Target, the mycobacterial lipoprotein LpqH: MLTAKGPVQCTDDASGIRTIKVGPDSEYTAEVTSDENFSVVKMDFGVVDGVPMQVRTSGGTVPAQGRKSGNSYSIVGTAQGTDPSTKSVVKKDFKFEATCP

Starting antibody Fv: VH: DVQLQESGPSLVKPSQTLSLTCSVTGDSSRYYDWSWIRKFPGNRLEYMGYVDSRGDPYYNPSLKSRISITRDTSKNQYYLDLNSVTTEDTATYYCANHVGDYWGQGTLVTVSA VL: DIVLTQSPATLSVTPGNSVSLSCRASQSVDLLLHWYQQKSHESPRLLIKYVNLRESGIPSRFRGRGRGTRFRLSINSVETEDFGMYFCQQKDEKTATFGGGTKLEIK

A model of the two together, with the target as the first chain:
Amino acid sequence: MLTAKGPVQCTDDASGIRTIKVGPDSEYTAEVTSDENFSVVKMDFGVVDGVPMQVRTSGGTVPAQGRKSGNSYSIVGTAQGTDPSTKSVVKKDFKFEATCP
Amino acid sequence: DVQLQESGPSLVKPSQTLSLTCSVTGDSSRYYDWSWIRKFPGNRLEYMGYVDSRGDPYYNPSLKSRISITRDTSKNQYYLDLNSVTTEDTATYYCANHVGDYWGQGTLVTVSA
Amino acid sequence: DIVLTQSPATLSVTPGNSVSLSCRASQSVDLLLHWYQQKSHESPRLLIKYVNLRESGIPSRFRGRGRGTRFRLSINSVETEDFGMYFCQQKDEKTATFGGGTKLEIK
Repeated sequence: MLTAKGPVQCTDDASGIRTIKVGPDSEYTAEVTSDENFSVVKMDFGVVDGVPMQVRTSGGTVPAQGRKSGNSYSIVGTAQGTDPSTKSVVKKDFKFEATCP
Repeated sequence: DVQLQESGPSLVKPSQTLSLTCSVTGDSSRYYDWSWIRKFPGNRLEYMGYVDSRGDPYYNPSLKSRISITRDTSKNQYYLDLNSVTTEDTATYYCANHVGDYWGQGTLVTVSA
Repeated sequence: DIVLTQSPATLSVTPGNSVSLSCRASQSVDLLLHWYQQKSHESPRLLIKYVNLRESGIPSRFRGRGRGTRFRLSINSVETEDFGMYFCQQKDEKTATFGGGTKLEIK
């Protein structure tokens, strides 16, 4: 299971999307809506054991489930990547927890 | 796509070690975490443990004193060893990726004198 | 240890009717609750992850809901292929636990 821990940076854009970066190199990224109808837009976990890992949108749905309480976020789901050497799909469960300052 | 197949003995005597192999074929199978699950008579499922992509094992606490899950990445094989078996260890044994979307067919192991 | 209690143990239904299966956790599992189906002589099949995220190929008549300690799997308009065992599962980074199962059978 991929677990996001470490320093948290949060930024908001004009379109109502909050970007949450976690880790000493900000290697784990979540993009979420900032309104009362919280949803996960995108997750990016960087390169994990040589494979770029992310949450992919499929059929207009994001395979992640989360909740927001104040500035605290908890997101779970399954990240996916393609091994660049074999072209095979790789899946890993993840838990992303962050509190925006 | 990934294919899994369990193999090993179908009959084991009490007090012996049950040893099973999960053979995995398919792309990038070395990056997955691999689990062992068993189904008892009466349709109860028990999660036994997994080995992660780094080779670190994680065990069900109820089995921790007698279970070992290991791997040989060069053979793409994952192993279950369960020590000191009793008749209560009679079950169908499955290997699966830890995410849970690929499963073997299962192998019935009977523990009987 | 987390105990998952499923009810009822057996549920008899006429095809076309809808059902709801219950899973209760002994302590909060947040959203880390999954549902499996197992038909006779088959391996378990993952239906739903993280409470309500249907896996690819799972019909929309399967719906999950819940949070914390109380969870349900709904099957709208049960079809004959839906009969079998249903298990809830909690899973974290170290271990996992299955519920005792609900058998869905034809009435």

The site lay mostly on the strands of LpqH. The heavy chain (HC) met target Asp49, Val51, Asp83 and the stretch from Ser88 to Lys92. The light chain (LC) covered target Pro63 to Arg67, Val76 to Thr78, Asp93 and Met1. Numbering runs sequentially along each chain. All structures and binding effects here were predicted, and none was measured in an experiment.

Trial 1 made LC Asp92Tyr in CDR-L3, where the aspartate only grazed target Met1. The mutation was computed to be unfavorable and was dropped. The tyrosine hardly reached target Lys95, while LC Leu31 lost its packing on target Gly66 and LC Glu93 came off target Met1. The ring apparently disturbed nearby contacts and offered little in exchange.

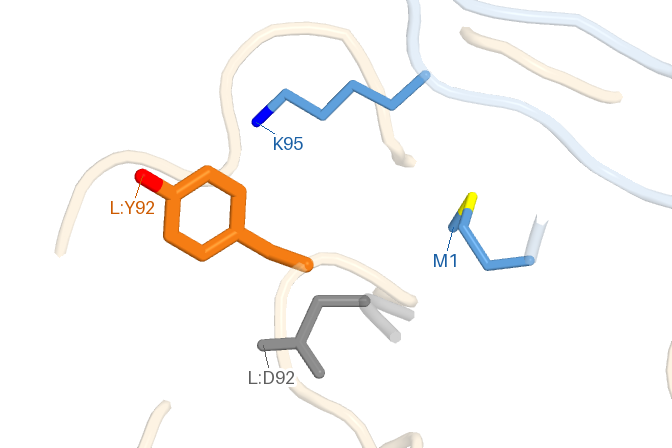
LC Asp92Tyr near target Met1 and Lys95, with the old side chain in gray, the new one in orange and target residues in blue. The close-ups each come from a single predicted structure, whose polar contacts are dashed; only those that persist from model to model count as bonds in the text.

Trial 2 was LC Tyr50Phe in CDR-L2. The tyrosine lay against target Val76 and Gly77 and hydrogen-bonded to target Asp93 and the Gly77 backbone. Removing its hydroxyl was computed to be favorable, and this became the best design so far. Phenylalanine packed against target Val76, Gly77 and Asp93, with a backbone hydrogen bond to target Gln65, although HC Ser53 lost its bond to target Lys92. Perhaps the hydroxyl's bonds had not repaid the cost of taking it out of water.

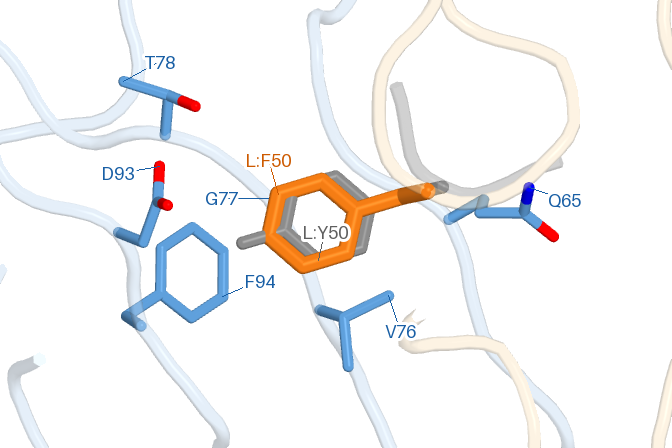
LC Tyr50Phe among target Gln65, Val76, Gly77 and Asp93.

In trial 3, LC Glu93Asp shortened a CDR-L3 side chain that rested on target Met1. The computed effect was neutral, so glutamate stayed. Aspartate made the same contact, suggesting that the acid's length mattered little.

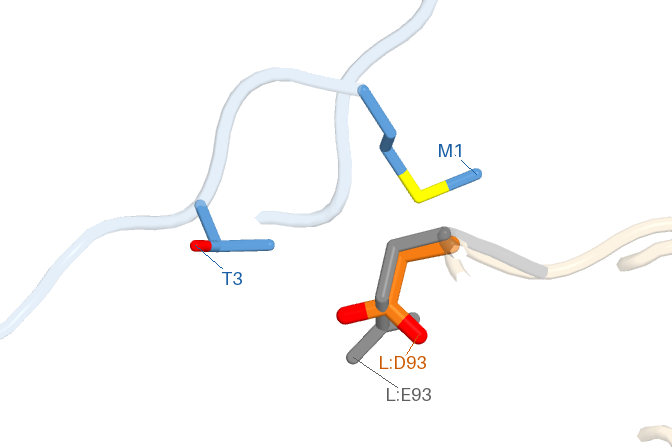
LC Glu93Asp beside target Met1 and Thr3.

Trial 4 combined LC Val51Ala + LC Asp92Lys + LC Glu93Asp. The valine, in CDR-L2, brushed target Gln65, while the aspartate skimmed target Met1 and the glutamate packed against it. This set was computed to be strongly unfavorable. Alanine still brushed Gln65, but neither new CDR-L3 residue held a contact, and LC Lys91 lost its salt bridge to target Asp93. Since LC Glu93Asp alone had been neutral, the charge reversal was a plausible cause, though it was not isolated.

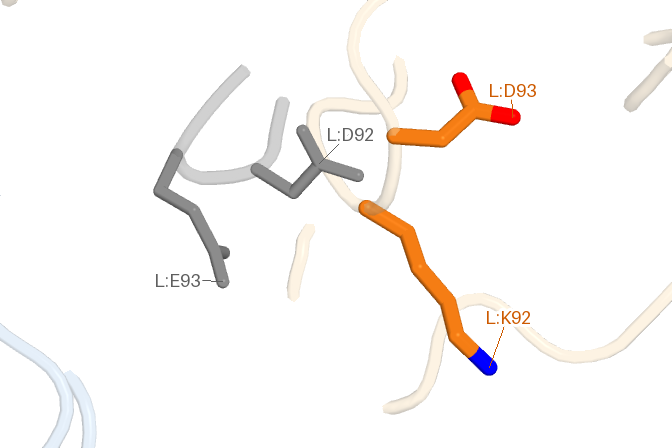
LC Glu93Asp and LC Asp92Lys, with the old binder overlaid on the new pose and no target residue near enough to draw.

Trial 5 brought in HC Val99Lys + LC Phe50Trp + LC Asn52Tyr. The CDR-H3 valine had leaned on target Lys91, the phenylalanine had covered target Val76, Gly77 and Asp93, and the CDR-L2 asparagine had hydrogen-bonded to target Gln65. The prediction was strongly unfavorable. The complex could not be modelled reliably, so there were no trustworthy new contacts to explain it. A lysine beside target Lys91 or crowding by larger rings might have contributed.

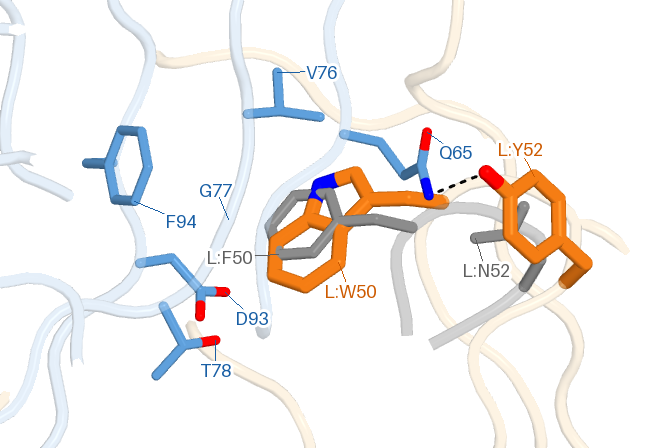
LC Phe50Trp and LC Asn52Tyr with target Gln65, Val76, Gly77 and Asp93.

Trial 6, HC Asp27Ser, replaced a CDR-H1 residue that packed against and hydrogen-bonded to target Ser88. It made no appreciable computed difference and was not kept. Serine only skimmed target Asp83, Thr86 and Ser88, so the aspartate's contacts were probably worth little.

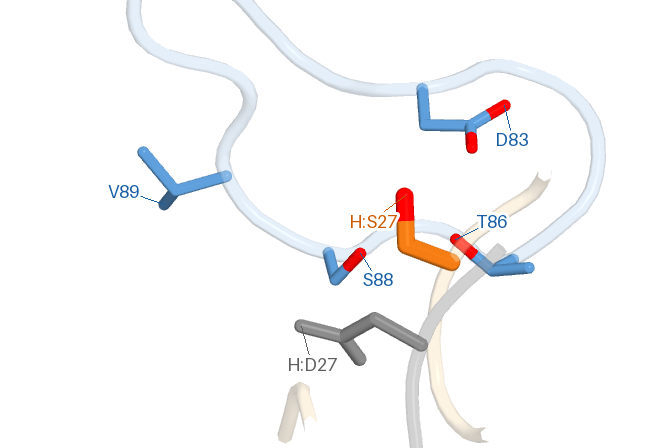
HC Asp27Ser near target Asp83, Thr86 and Ser88.

Trial 7 joined HC Tyr32Trp + LC Lys49Ile + LC Phe50Leu. The CDR-H1 tyrosine bonded to the backbone of target Val89 and lay on target Val90. The framework lysine had a hydrogen bond to target Thr78 and a salt bridge to target Asp93, next to the phenylalanine's patch. Together the mutations were computed to be highly unfavorable. Tryptophan kept the tyrosine's contacts, but isoleucine scarcely reached Thr78, and leucine shifted onto target Ala64, Gln65 and Val76. HC Tyr31 also lost a hydrogen bond to target Asp83. Losing the salt bridge, the flat ring or both could have been responsible.

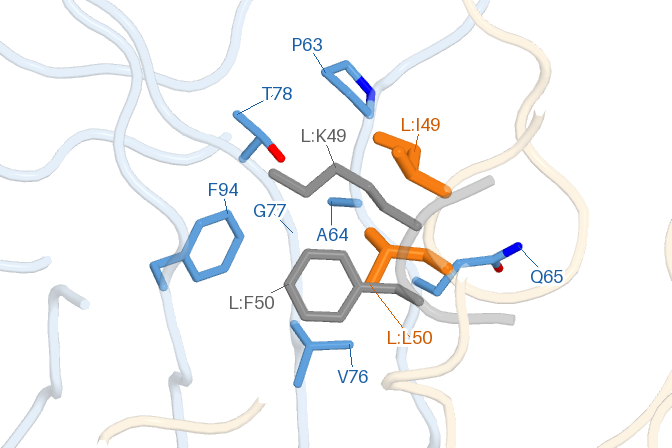
LC Phe50Leu and LC Lys49Ile with target Ala64, Gln65, Val76 and Thr78.

Trial 8 was HC Asp33Glu + LC Phe50Leu + LC Asn52Ser. By then the CDR-H1 aspartate touched target Met1 and Lys92 only lightly, while the LC pair held target Gln65, Val76, Gly77 and Asp93. The computed result was strongly unfavorable. Glutamate formed a salt bridge to Lys92 and serine kept the Gln65 bond, but leucine did not pack against Asp93, and HC Tyr31 again lost its bond to target Asp83. Leucine was common to this trial and the previous one, which made it a suspect without proving the case.

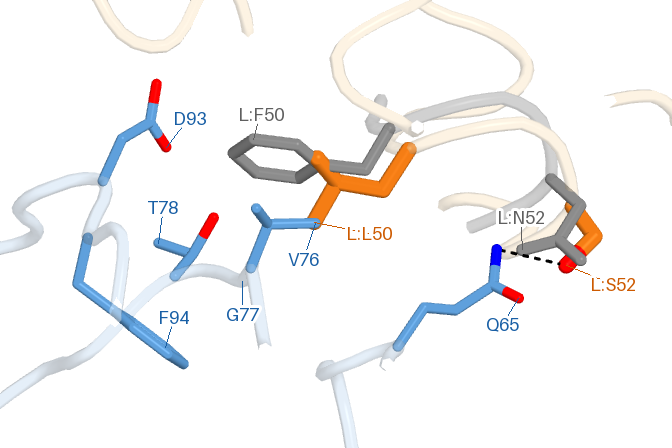
LC Phe50Leu and LC Asn52Ser near target Gln65, Val76, Gly77 and Asp93.

Trial 9 tested LC Phe50Trp alone, enlarging the ring over target Val76, Gly77 and Asp93. The prediction was essentially unchanged, and phenylalanine stayed. Tryptophan reproduced its contacts, although hydrogen bonds from LC Lys49 to target Thr78 and HC Asp27 to target Ser88 disappeared. The patch seemed to accept a larger aromatic, so tryptophan alone did not explain trial 5.

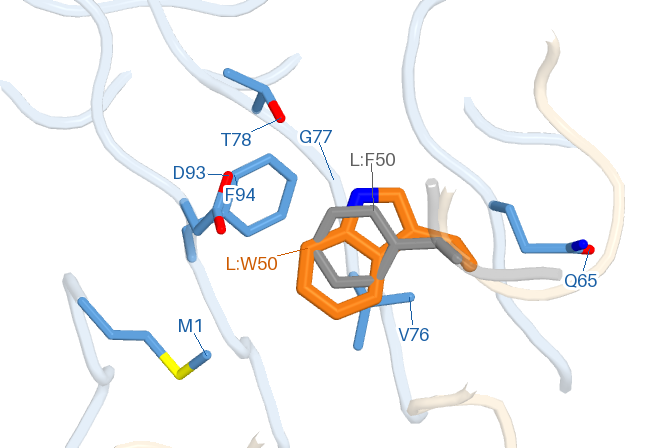
LC Phe50Trp over target Val76, Gly77, Thr78 and Asp93.

With LC Asn52Ser, trial 10 changed a hydrogen-bond partner of target Gln65. This was computed to be neutral and was not carried forward. Serine made the same bond, so either small polar residue appeared adequate.

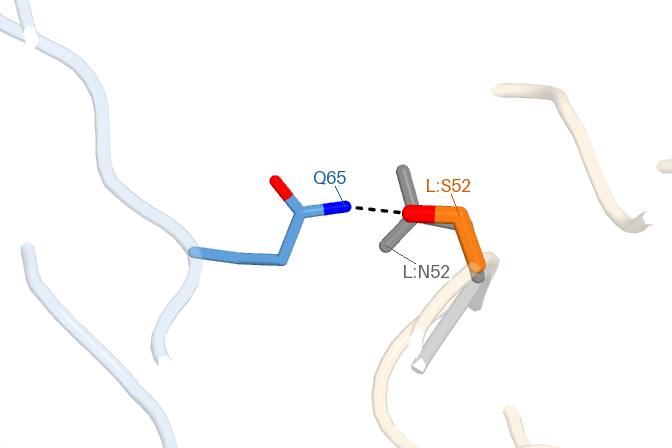
LC Asn52Ser beside target Gln65.

Trial 11 lengthened the acid bonded to target Ser88 through HC Asp27Glu. The design came out level with the best so far in the prediction, and aspartate remained. Glutamate packed against Ser88 without the hydrogen bond, again suggesting that the bond was dispensable.

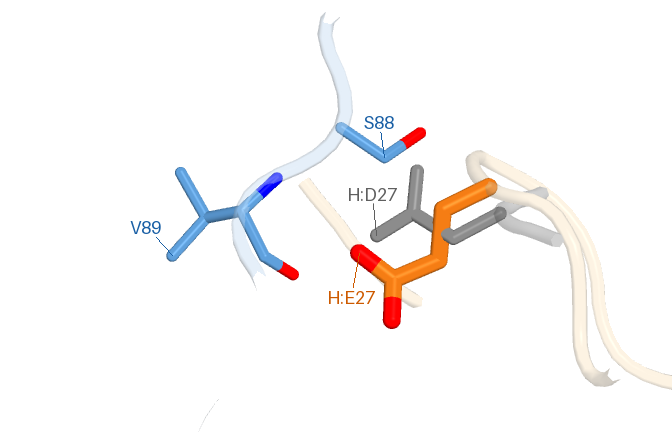
HC Asp27Glu next to target Ser88 and Val89.

Trial 12 combined HC Ser53Gln + LC Asp30Glu + LC Leu53Tyr. The CDR-H2 serine grazed target Asp49 and Lys92, the CDR-L1 aspartate had a salt bridge to target Arg67 and a hydrogen bond to target Ser74, and the CDR-L2 leucine rested on target Pro63 and Ala64. The combination was computed to be unfavorable. Glutamine hydrogen-bonded to Asp49 and Lys92, but glutamate lost Arg67 and Ser74 while staying near the like charge of target Glu97, and tyrosine kept only Pro63. The LC losses probably outweighed the HC gains.

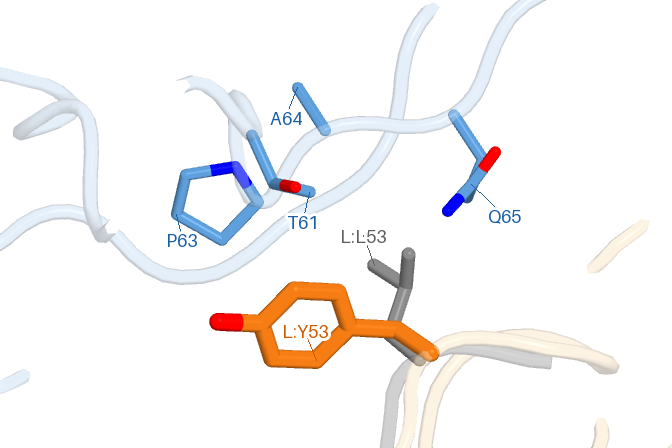
LC Leu53Tyr with target Pro63, Ala64 and Gln65.

Trial 13 made HC Arg30Thr in CDR-H1. The arginine had paired with target Asp83 in the starting design but had no stable partner in the best design so far. The swap was computed to be favorable and was carried forward with LC Tyr50Phe. Threonine had no stable partner either. Elsewhere, HC Val99 gained packing on target Lys92 and HC Asp27 lost its bond to target Ser88. These small shifts did not clearly explain the gain.

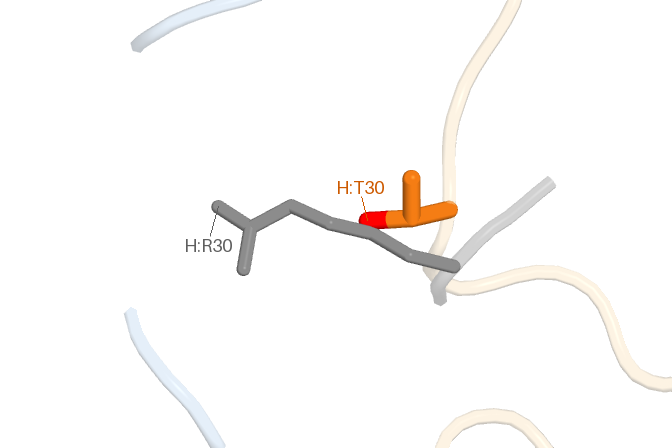
HC Arg30Thr, with no target residue close enough to draw.

Trial 14 repeated LC Glu93Asp on this new background, where glutamate still lay against target Met1. Once more the computed effect was neutral, and glutamate was retained. Aspartate merely brushed target Met1 and Thr3, so that packing seemed to count for little.

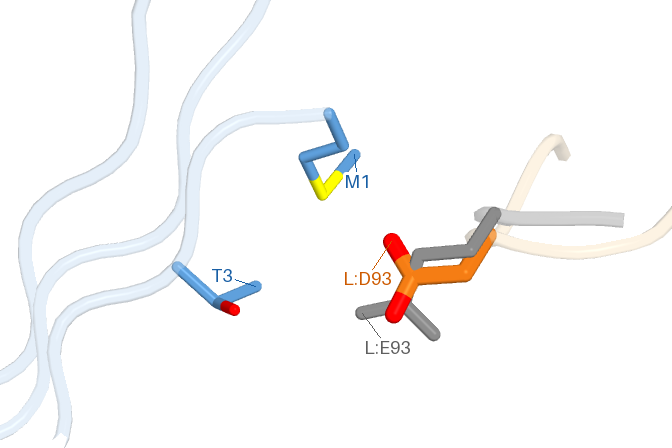
LC Glu93Asp near target Met1 and Thr3.

Trial 15 was HC Tyr32Asp + HC Arg54Pro + LC Leu31Met. The tyrosine lay on target Val89 and Val90 and bonded to the Val89 backbone, the CDR-H2 arginine formed a salt bridge with target Asp49, and the CDR-L1 leucine touched target Val76. Computed to be favorable, this became the best design so far. Aspartate bonded to the backbone of target Lys91, proline packed against Asp49, and methionine spread across target Gln65, Gly66, Ser74 and Val76. HC Ser53 also gained a bond to Asp49, and LC Leu32 settled on Val76. Flexible methionine may have fitted the strand surface better, but the credit could not be divided among the mutations.

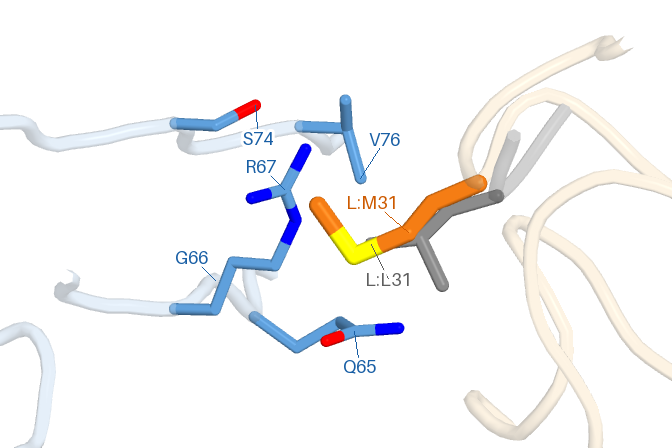
LC Leu31Met with target Gln65, Gly66, Ser74 and Val76.

In trial 16, LC Leu32His replaced the neighboring CDR-L1 residue, which rested on target Val76. The prediction was unfavorable. Histidine packed against Val76 and target Lys95, and LC Glu93 gained a salt bridge to that lysine, so the contacts alone did not explain the loss. Partly burying a polar ring against valine may have been costly.

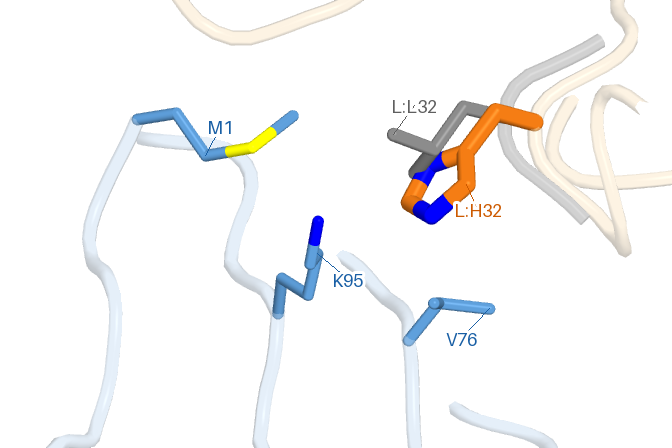
LC Leu32His beside target Val76 and Lys95.

Trial 17 restored starting residues with HC Asp32Tyr + LC Met31Leu + LC Phe50Tyr. The outgoing aspartate held the target Lys91 backbone, and the methionine and phenylalanine covered the surface around target Val76. The reversion was computed to be strongly unfavorable. HC Tyr32 packed against target Val90 without a backbone bond, leucine lay on target Gln65 and Arg67 instead of Val76, and HC Ser29 lost hold of target Asp83. LC Tyr50 regained its hydrogen bonds to target Gly77 and Asp93. This agreed with trials 2 and 15, though it isolated no single cause.

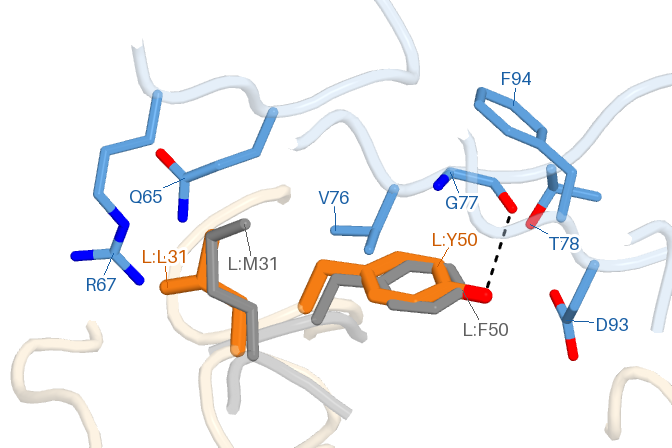
LC Phe50Tyr and LC Met31Leu among target Gln65, Arg67, Val76, Gly77 and Asp93.

Trial 18 changed CDR-H1 through HC Ser28Ala + HC Ser29Asp + HC Tyr31Asp. HC Ser28 made a backbone hydrogen bond to target Ser88, HC Ser29 bonded to target Asp83, and the tyrosine packed against target Asp49, Val51, Asp83 and Val90. The set was computed to be unfavorable. Alanine hardly touched Ser88, both new aspartates sat near Asp83, and HC Asp32 lost its bond to target Lys91. Charge repulsion and loss of the ring's packing were the likely reasons.

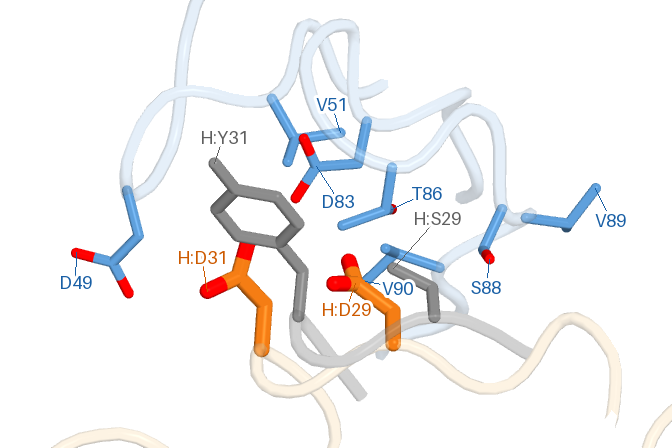
HC Tyr31Asp and HC Ser29Asp with target Asp49, Val51, Asp83 and Val90.

The best design overall came from trial 15 and carried HC Arg30Thr + HC Tyr32Asp + HC Arg54Pro + LC Leu31Met + LC Tyr50Phe. It was computed to be far more favorable than the start, with a confidently modelled interface.

Final sequence: VH: DVQLQESGPSLVKPSQTLSLTCSVTGDSSTYDDWSWIRKFPGNRLEYMGYVDSPGDPYYNPSLKSRISITRDTSKNQYYLDLNSVTTEDTATYYCANHVGDYWGQGTLVTVSA VL: DIVLTQSPATLSVTPGNSVSLSCRASQSVDMLLHWYQQKSHESPRLLIKFVNLRESGIPSRFRGRGRGTRFRLSINSVETEDFGMYFCQQKDEKTATFGGGTKLEIK

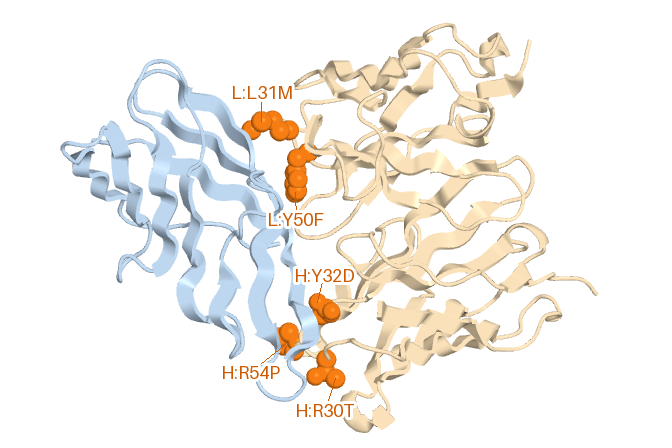
The final complex, with the target in pale blue, the binder in pale orange and side chains that differ from the start as orange spheres.

For a binder to this site, the predictions favored nonpolar cover around target Val76 and Gly77. That meant an aromatic ring without a hydroxyl at LC 50 (phenylalanine, with tryptophan about equal), leucine at LC 32 and, as part of a combination, methionine at LC 31. Around this patch, the best design kept complementary charges: LC Asp30 with target Arg67, LC Lys49 with target Asp93, HC Asp33 with target Lys92, and HC Asp101 with target Lys91.

On the HC side, the favored arrangement had HC Tyr31 over target Val51 and Val90, neutral HC Ser29 beside target Asp83, and threonine rather than arginine at HC 30. HC Asp32 and HC Pro54 were supported only together with LC Met31. The conservative polar swaps at HC 27, LC 52 and LC 93 made little predicted difference.

The predictions argued directly against tyrosine at LC 50 or LC 92 and histidine at LC 32. With less certainty, because the mutations came in groups, they also discouraged leucine at LC 50, lysine at LC 92 or HC 99, acids next to target Asp83, and giving up the salt bridges of LC Asp30 or LC Lys49.